Interface replacements in an antibody Fv against RsfS

The surface covered by the antibody Fv on ribosomal silencing factor RsfS from Planctomycetota comprised strands, a helical stretch and nearby loops, with hydrophobic side chains lying among acidic ones. All structures and binding outcomes were computed, and none was measured.

Target sequence: MAERQQASRELACLAAQSCADLKGKDTLVLDMTPVTPIVDFFVITTATSGRQMRAIAEEVEQLMKKRGSRPRVGVEGRQSETWILQDYGDIVLHVFSREGRELYDLEHLWGDATVTDWQPIAKKLAETAQ

Starting design: VH: QVQLQQSGAELVKPGASVKISCKASGYGNDYPFRNWVKQRPGKGLEWIGQIIPALNIINYNGKFKGKATLTADKSSSTAYMQFSSLTSEDSAVYFCARDEEDPFRGMAYWGQGTTLTVSS VL: DIQMTQTTSSLSASLGDRVSISCRASQDIRNYLNWYQQKPDGTVKLLIHYASKLQSGVPSRFSGSGFGTDYSLTITNLEQEDIATYFCQQGRRLPLTFGAGTKLEIK

Folding the sequences together gives this model.
């Protein structure tokens, strides 16, 4: 359990890095394990256009498939300009417009969720993959 | 295509609890929000809250926190709304409604409504 | 909460007429405004999303316009089937809120 959650956390942090690499803003990784048994992590980012939203979603999907062996198990809003959701089982990606981020303030809806400091973790993982 | 079928009318006493169901069928999935809307006779529409059935993501209208409880059963594509401590002010028609793929595009699919009558 | 105001509670018009229904938000909703039709039998249908985008299957005689806080729904060539109550709804912020509705009757 703890080892599975560590692997899930590390993959979520890599997904957050992919969001940031594609210029997603205000990228967060929320640990949902205190809140629900259904999902371990939310990865949340903000994009400025539908084109950017779809690019981020596609990049994360390839990461999850190739590095995480996690096929996408669900998707919503594929052509949305406000909210794309991609479910990978233990990890769910949320790509919002600014307006969507403000409407669905996910990081504040669950007071028991904890924010993961994803940047150091992603940096360390990139260094060891060399 | 997507059809929302709600449970039948309810006649209950004050103080009771009731659970209204909303089953989705046809082409669709459980990631769109399932919304609940109240309409008292001759009145407008009030949004109660919404749930993403696949993820159990729930948003409530603060006016209905503590009165309504939203749940879902992904295996049957059914969302539920439960009321507790019913009063005559809860007598209304309750709709479930679902967006298509984008919650900003409004609620594209509506159930037929469930009439709740709270009478002593 | 964002208040949605439809100041006209009912309208009477003749077949073939053009009518407009107004909706005002208490703050800028950036065109996140939807219009619904509720028939006398209680059934509800989404007509317009994002202020002006017509839903698939809705007749082109329906149109929406507006921006900021002021929006309207226009029906041209009014038909008998348009007897209904029309609600606006904002999707900019939770809680989602509706106008009180405008009932359209045919003379």
């Amino acid at each position: 359990m703890a080892e599975r959650q560590q692997a899930s956390r590390e993959l979520a942090c890599l997904a957050a890095q992919s969001c940031a690499d594609l210029k997603g803003k205000d990228t967060l990784v929320l640990d949902m394990t205190p809140v629900t048994p259904i999902v371990d992590f939310f990865v949340i980012t903000t994009a400025t256009s539908g084109r950017q939203m779809r690019a981020i979603a596609e990049e994360v999907e390839q990461l999850m498939k190739k590095r995480g062996s996690r096929p996408r198990v669900g998707v919503e809003g594929r052509q949305s300009e406000t909210w794309i959701l991609q479910d990978y089982g233990d990890i769910v990606l949320h790509v919002f417009s600014r307006e969507g981020r403000e409407l669905y303030d996910l990081e504040h809806l669950w007071g028991d969720a904890t924010v993961t400091d994803w940047q150091p973790i992603a940096k360390k993982l990139a260094e060891t993959a060399q | 295509q997507v059809q929302l079928q709600q449970s039948g009318a309810e006649l209950v006493k004050p103080g009771a609890s009731v659970k209204i169901s909303c089953k989705a069928s046809g082409y669709g999935n459980d990631y769109p929000f399932r919304n609940w809307v109240k309409q008292r006779p001759g009145k407008g529409l009030e949004w109660i809250g919404q749930i993403i059935p696949a993820l159990n993501i729930i948003n409530y209208n603060g006016k209905f926190k503590g009165k309504a409880t939203l749940t879902a059963d992904k295996s049957s594509s059914t969302a539920y709304m439960q009321f507790s401590s019913l009063t005559s002010e809860d007598s209304a028609v309750y709709f479930c409604a679902r967006d298509e793929e984008d919650p900003f595009r409004g609620m594209a699919y509506w159930g037929q409504g469930t009439t709740l009558t709270v009478s002593s | 909460d964002i208040q949605m105001t439809q100041t006209t509670s009912s309208l009477s018009a003749s077949l073939g007429d053009r009518v407009s229904i107004s909706c005002r938000a208490s703050q800028d909703i950036r065109n996140y405004l939807n219009w619904y039709q509720q028939k006398p039998d209680g059934t509800v249908k989404l007509l317009i999303h994002y202020a002006s985008k017509l839903q698939s299957g809705v007749p082109s005689r329906f149109s929406g316009s507006g921006f900021g806080t002021d929006y309207s729904l226009t029906i041209t060539n009014l038909e008998q089937e348009d007897i209904a109550t029309y609600f606006c709804q904002q999707g900019r912020r939770l809680p989602l809120t509706f106008g009180a509705g405008t009932k359209l009757e045919i003379k």

Numbering ran sequentially along each chain. Heavy-chain and light-chain residues belong to the binder, as do all replacements.

Round 1 combined heavy-chain p.Tyr31Asn, p.Phe33Tyr and p.Ile52Phe with light-chain p.Gly91Phe, and predicted binding was greatly impaired. The variant could not be placed reliably. In the starting design, heavy-chain Tyr31 lay against target Gly74, Glu76, Leu85 and Asp87, hydrogen bonding to the last, while heavy-chain Phe33 and Ile52 met target Trp83. Asparagine probably could not span the tyrosine's site, although no replacement was isolated.

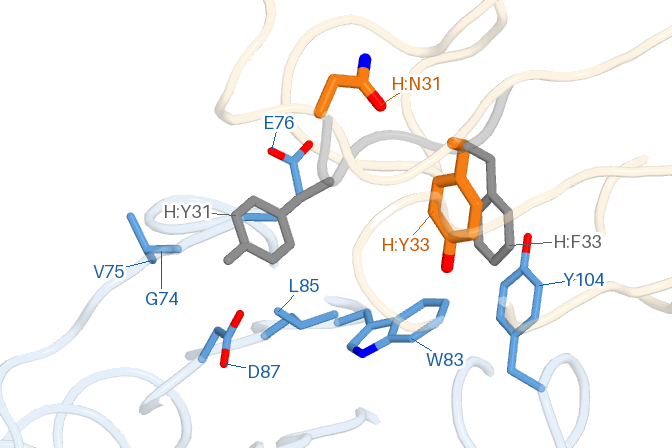
Heavy-chain p.Tyr31Asn and p.Phe33Tyr overlaid on the earlier pose near target Glu76, Trp83, Asp87 and Tyr104, with old side chains gray, new ones orange and target residues blue. Dashes in these pictures mark polar contacts in a single prediction; the text counts only contacts that most of the models share.

In round 2, heavy-chain p.Tyr31His with light-chain p.Tyr32His and p.Arg92Tyr made for a much worse predicted binder, with no dependable pose. Light-chain Tyr32 had rested on target Glu99, and light-chain Arg92 had formed a salt bridge with target Glu102. Shrinking both tyrosines and removing a complementary charge may each have contributed.

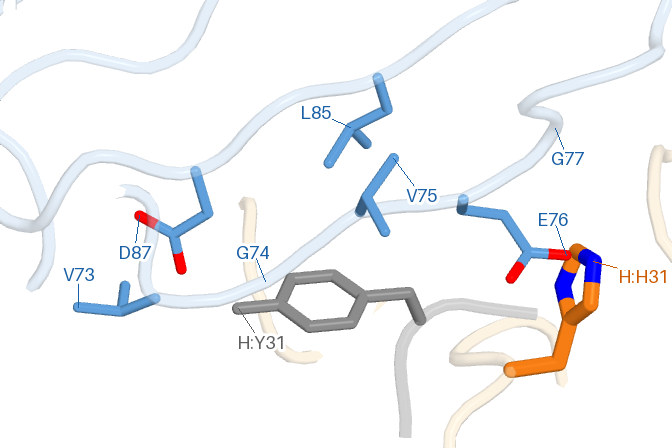
Heavy-chain p.Tyr31His overlaid on the earlier pose near target Gly74, Glu76, Leu85 and Asp87.

In round 3, the heavy-chain p.Asp102Pro variant bound less favorably in the model than the running best. The aspartate in CDR-H3 had hydrogen bonded to target Ser80 and Thr82. Proline cannot make those side-chain bonds, and in this background, where the pose became uncertain, nothing appeared to compensate.

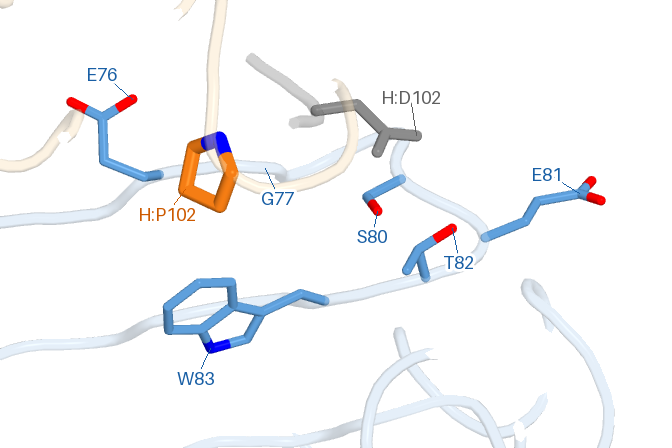
Heavy-chain p.Asp102Pro near target Ser80, Thr82 and Trp83.

Round 4 tested heavy-chain p.Phe33Ile, and the predicted consequence for complex formation was a loss. The CDR-H1 phenylalanine had packed against target Trp83 and Tyr104, whereas the variant had no reliable placement. Isoleucine is hydrophobic but lacks a flat ring, suggesting that hydrophobicity alone was insufficient here.

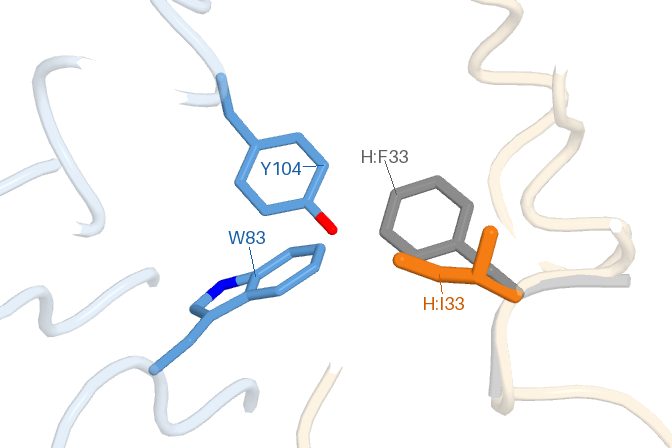
Heavy-chain p.Phe33Ile beside target Trp83 and Tyr104.

With heavy-chain p.Glu101His and p.Asp102Ser and light-chain p.Gly91Val and p.Leu94Ser in round 5, modelled association was strongly disfavored, and the pose was unresolved. Heavy-chain Glu101 had shared a backbone hydrogen bond with target Gly77, and light-chain Leu94 had covered target Leu103 and Tyr104. Serine offers little surface for such packing, though the CDR-H3 changes could equally have been responsible.

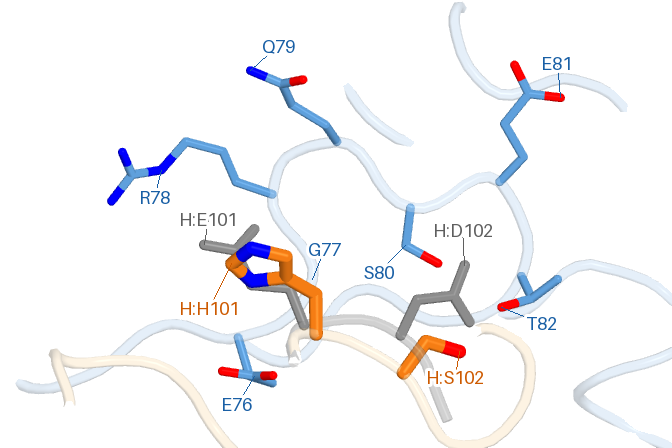
Heavy-chain p.Glu101His and p.Asp102Ser overlaid on the earlier pose near target Gly77, Ser80 and Thr82.

Carrying heavy-chain p.Phe33Trp in round 6, the binder was improved in predicted binding and became the running best. Tryptophan kept the packing on target Trp83 and Tyr104 and added a hydrogen bond to Tyr104, so its larger ring and indole NH plausibly explained the gain. Heavy-chain Leu55 and Ile57 also reached target Thr36, and heavy-chain Asp99 no longer sat near the like charge of target Glu76.

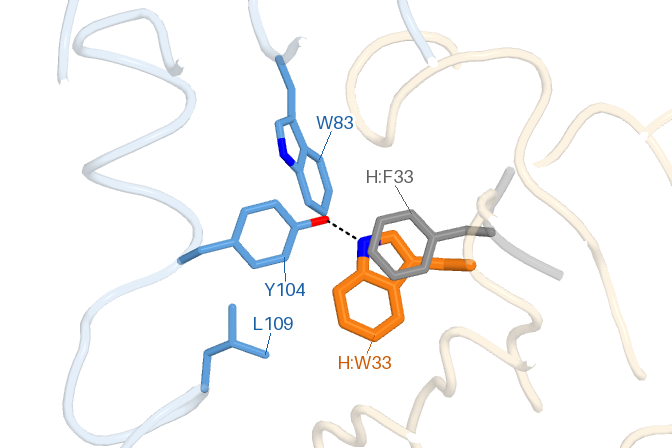
Heavy-chain p.Phe33Trp beside target Trp83, Tyr104 and Leu109.

Round 7 introduced heavy-chain p.Asn29Tyr and p.Asn59Asp and light-chain p.Gly91His, and computed binding was severely impaired, leaving no trustworthy pose. Heavy-chain Asn29 had hydrogen bonded to target Glu76, while the other positions only grazed the target. Added bulk, or extra negative charge near an acidic surface, may have been unfavorable.

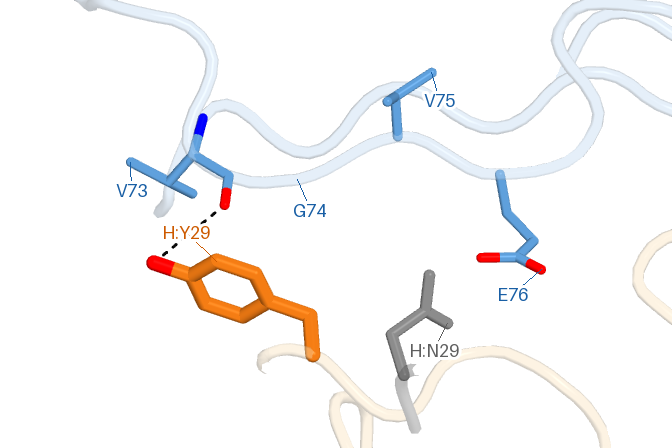
Heavy-chain p.Asn29Tyr near target Val73, Gly74 and Glu76.

In round 8, heavy-chain p.Trp33Phe with light-chain p.Arg30Lys and p.Tyr32Lys made for a worse predicted binder. The reversion to phenylalanine forfeited the hydrogen bond to target Tyr104, and the contacts with target Thr36 disappeared. Light-chain Lys30 did not keep the arginine's salt bridge to target Glu99, although light-chain Lys32 still touched that residue. Undoing round 6 probably accounted for at least part of the loss.

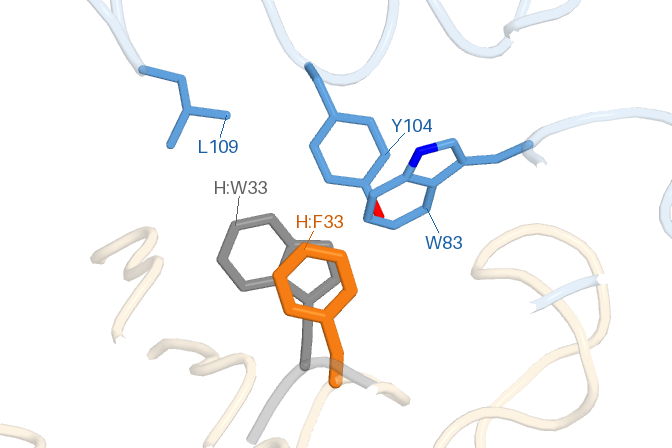
Heavy-chain p.Trp33Phe beside target Trp83, Tyr104 and Leu109.

In round 9, the variant with heavy-chain p.Ala54Gln, p.Leu55Glu, p.Ile57Met and p.Asp102Gly bound far less favorably in the model and could not be positioned with confidence. In CDR-H2, heavy-chain Leu55 had packed on target Val92, and heavy-chain Ile57 on target Thr36 and Phe42. Glutamate likely suited this nonpolar patch poorly, while glycine removed the side-chain bonds to target Ser80 and Thr82.

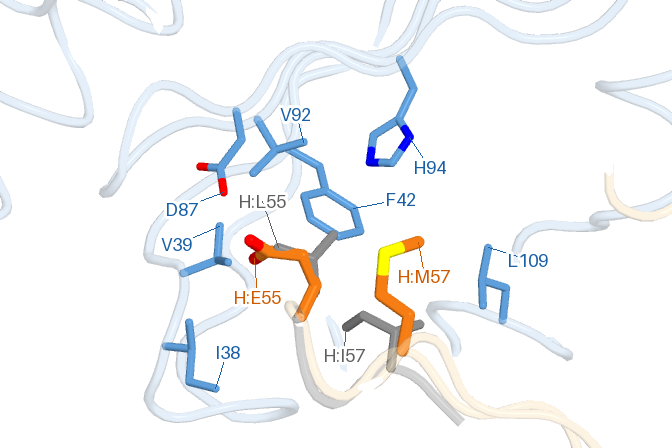
Heavy-chain p.Leu55Glu and p.Ile57Met overlaid on the earlier pose near target Val39, Phe42, Asp87 and Val92.

Round 10 joined heavy-chain p.Tyr31Asn and p.Ile52Leu to light-chain p.Arg30Lys and p.Leu94Phe, with a large predicted loss in complex formation. No credible pose emerged. The replacements removed the ring beside target Leu85 and Asp87, and altered side chains facing target Trp83, Glu99 and Leu103. Losing that ring was the most drastic chemical change, but its share was unknown.

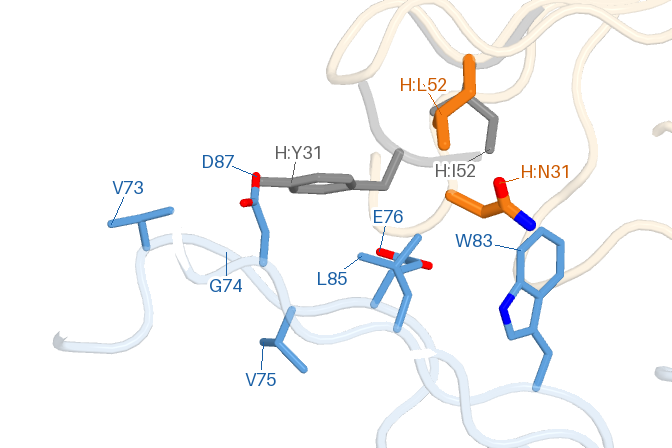
Heavy-chain p.Tyr31Asn and p.Ile52Leu overlaid on the earlier pose near target Glu76, Trp83, Leu85 and Asp87.

For the round 11 binder, carrying heavy-chain p.Tyr31Asn and p.Trp33Glu and light-chain p.Tyr32Arg, predicted association was heavily disfavored. Its placement was uncertain. All the replaced residues had been aromatic, and glutamate in particular seemed a poor substitute for an indole lying against target Trp83 and Tyr104.

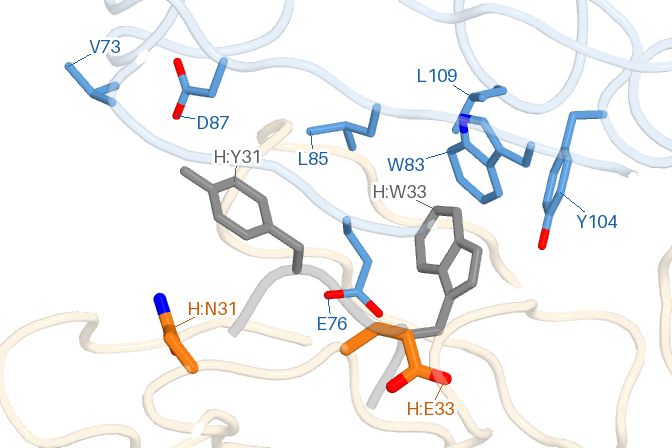
Heavy-chain p.Tyr31Asn and p.Trp33Glu overlaid on the earlier pose near target Trp83, Asp87 and Tyr104.

Carrying heavy-chain p.Glu101Asn in round 12, the binder was impaired in predicted binding. The glutamate had touched target Gly77 and hydrogen bonded to the backbone of target Ser80; the shorter asparagine instead packed on target Glu76. Heavy-chain Leu55 gained target Leu85, but CDR-H2 lost target Thr36. Reach may therefore have mattered more than removing an acidic group.

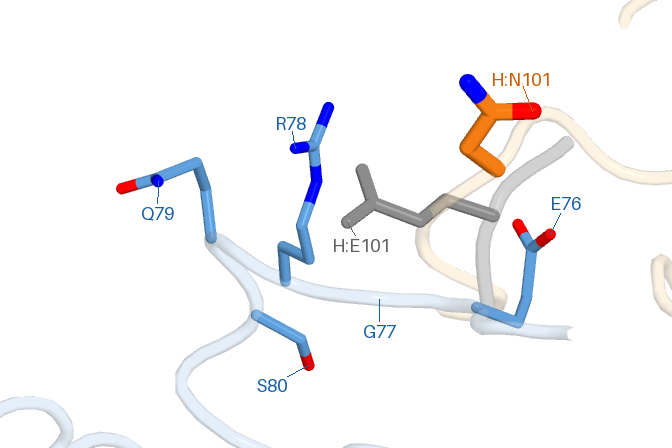
Heavy-chain p.Glu101Asn near target Glu76, Gly77 and Ser80.

Round 13 brought heavy-chain p.Tyr31Asp and light-chain p.Arg30Glu and p.Tyr32Trp, and modelled binding was greatly impaired. No pose was dependable, but the new carboxylates occupied positions that had faced target Glu76, Asp87 and Glu99. Repulsion in place of a hydrogen bond and a salt bridge was a likely contributor.

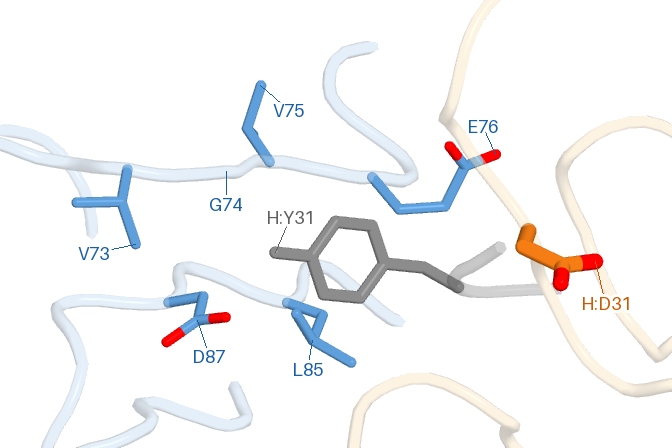
Heavy-chain p.Tyr31Asp overlaid on the earlier pose near target Glu76, Leu85 and Asp87.

In round 14, heavy-chain p.Leu55His with light-chain p.Tyr32Arg and p.Leu94Phe made for a far worse predicted binder that lacked a settled pose. The leucines had fitted against target Val92 and against target Leu103 and Tyr104, respectively, where rigid rings may have fitted less well. The arginine, replacing a ring on target Glu99, could not be assessed separately.

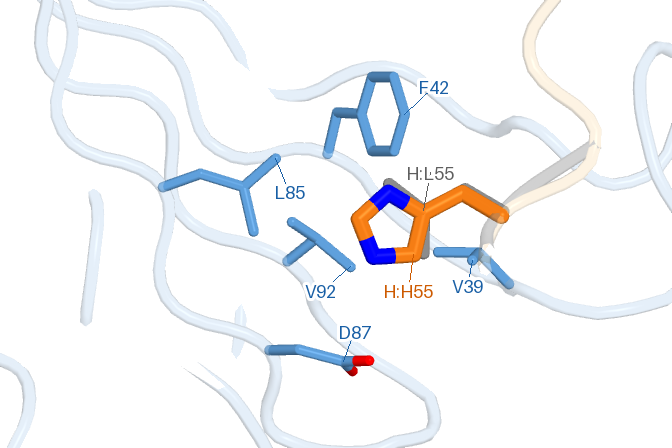
Heavy-chain p.Leu55His overlaid on the earlier pose near target Phe42, Leu85 and Val92.

In round 15, the variant with heavy-chain p.Pro32Val, p.Glu100Asp and p.Asp102Pro and light-chain p.Tyr32Lys bound more favorably in the model and became the running best. The pose shifted. Heavy-chain Val32 packed on target Trp83, whereas the proline had met target Glu76. Heavy-chain Pro102 exchanged the aspartate's hydrogen bonds for packing on target Thr82, Trp83 and Gly100, and heavy-chain Asp100 made no persistent contact. Light-chain Lys32 left target Glu99 for a salt bridge and backbone hydrogen bond with target Glu102. Heavy-chain Tyr27 reached target Glu76, while heavy-chain Trp33 lost its Trp83 packing and Tyr104 bond on the target. Since the proline alone had been unfavorable in round 3, its effect apparently depended on the surrounding residues and pose.

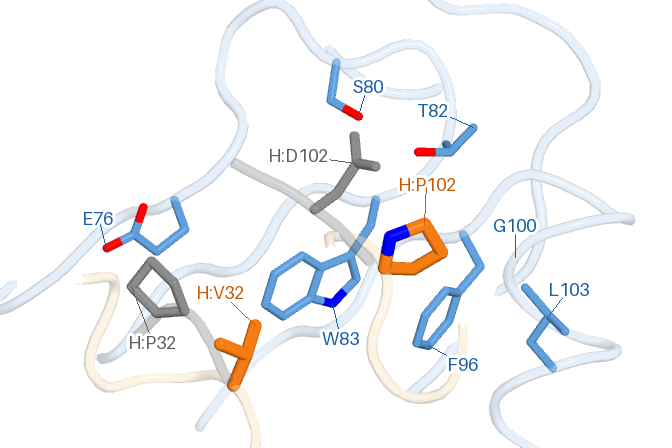
Heavy-chain p.Asp102Pro and p.Pro32Val near target Glu76, Thr82, Trp83 and Gly100.

Round 16 tested heavy-chain p.Asn29Thr and p.Arg105Tyr with light-chain p.Arg30Lys; the predicted consequence was a gain, and all were retained. Heavy-chain Thr29 hydrogen bonded to target Glu76, which the asparagine by then only touched. Heavy-chain Arg105 had packed on target Leu103, whereas the tyrosine lay against target Tyr104 and Leu109 and bonded to the Tyr104 backbone. Heavy-chain Trp33 regained its hydrogen bond, and heavy-chain Asn59 formed one with target Trp110. These additions apparently outweighed losses that included the heavy-chain Tyr27 contacts and the salt bridge from light-chain Arg30 to target Glu102.

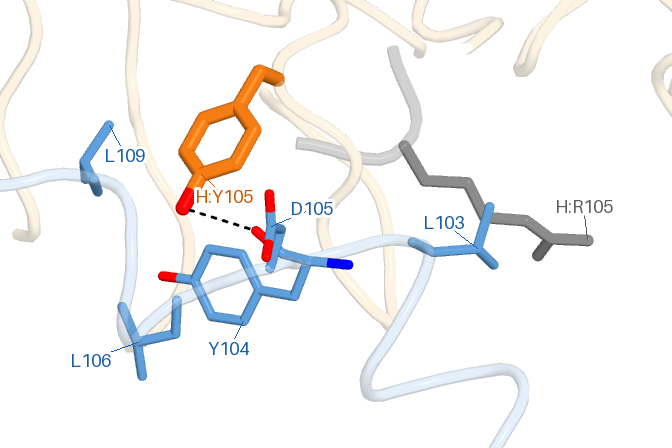
Heavy-chain p.Arg105Tyr near target Leu103, Tyr104 and Leu109, with the old binder overlaid on the new pose.

The round 16 design was the overall best, with a confidently modelled interface and far better predicted binding than the start. It carried heavy-chain p.Asn29Thr, p.Pro32Val, p.Phe33Trp, p.Glu100Asp, p.Asp102Pro and p.Arg105Tyr, and light-chain p.Arg30Lys and p.Tyr32Lys.

Final design: VH: QVQLQQSGAELVKPGASVKISCKASGYGTDYVWRNWVKQRPGKGLEWIGQIIPALNIINYNGKFKGKATLTADKSSSTAYMQFSSLTSEDSAVYFCARDDEPPFYGMAYWGQGTTLTVSS VL: DIQMTQTTSSLSASLGDRVSISCRASQDIKNKLNWYQQKPDGTVKLLIHYASKLQSGVPSRFSGSGFGTDYSLTITNLEQEDIATYFCQQGRRLPLTFGAGTKLEIK

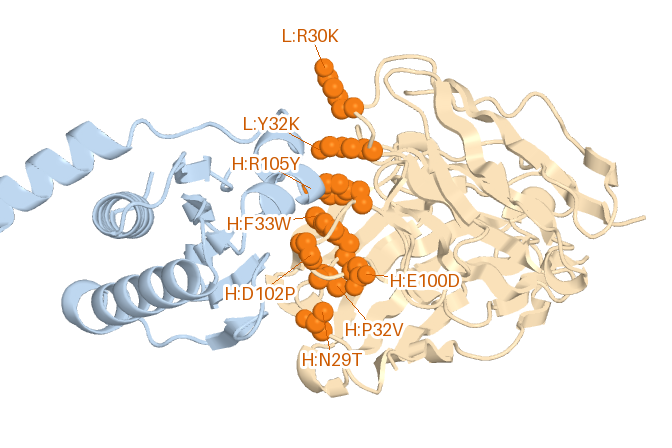
The final complex, with the target pale blue, the binder pale orange and side chains differing from the start as orange spheres.

Overall, the predictions favored covering the target's hydrophobic residues while pairing its acids with donors or positive charges. Tryptophan at heavy-chain 33, by target Tyr104, was the only gain isolated to one replacement. Tyrosine at heavy-chain 31 spanned target Glu76 to Asp87, and every variant lacking it fared much worse, though always with other changes. In combination, the models favored heavy-chain Val32, Pro102 and Pro103 against target Trp83, heavy-chain Tyr105 by target Leu109, and a small donor at heavy-chain 29 for target Glu76. Aliphatic heavy-chain Leu55 and Ile57 and light-chain Leu94 covered target Val92, Phe42 and Leu109, respectively. Light-chain Lys32 and Arg92 paired with target Asp105, and light-chain Lys53 with target Glu99. The predictions argued against losing the ring at heavy-chain 31 or 33, shortening heavy-chain Glu101, placing polar groups on the hydrophobic patches, enlarging light-chain Gly91 or pointing new acids at the target's carboxylates, although most of these warnings rested on combined replacements.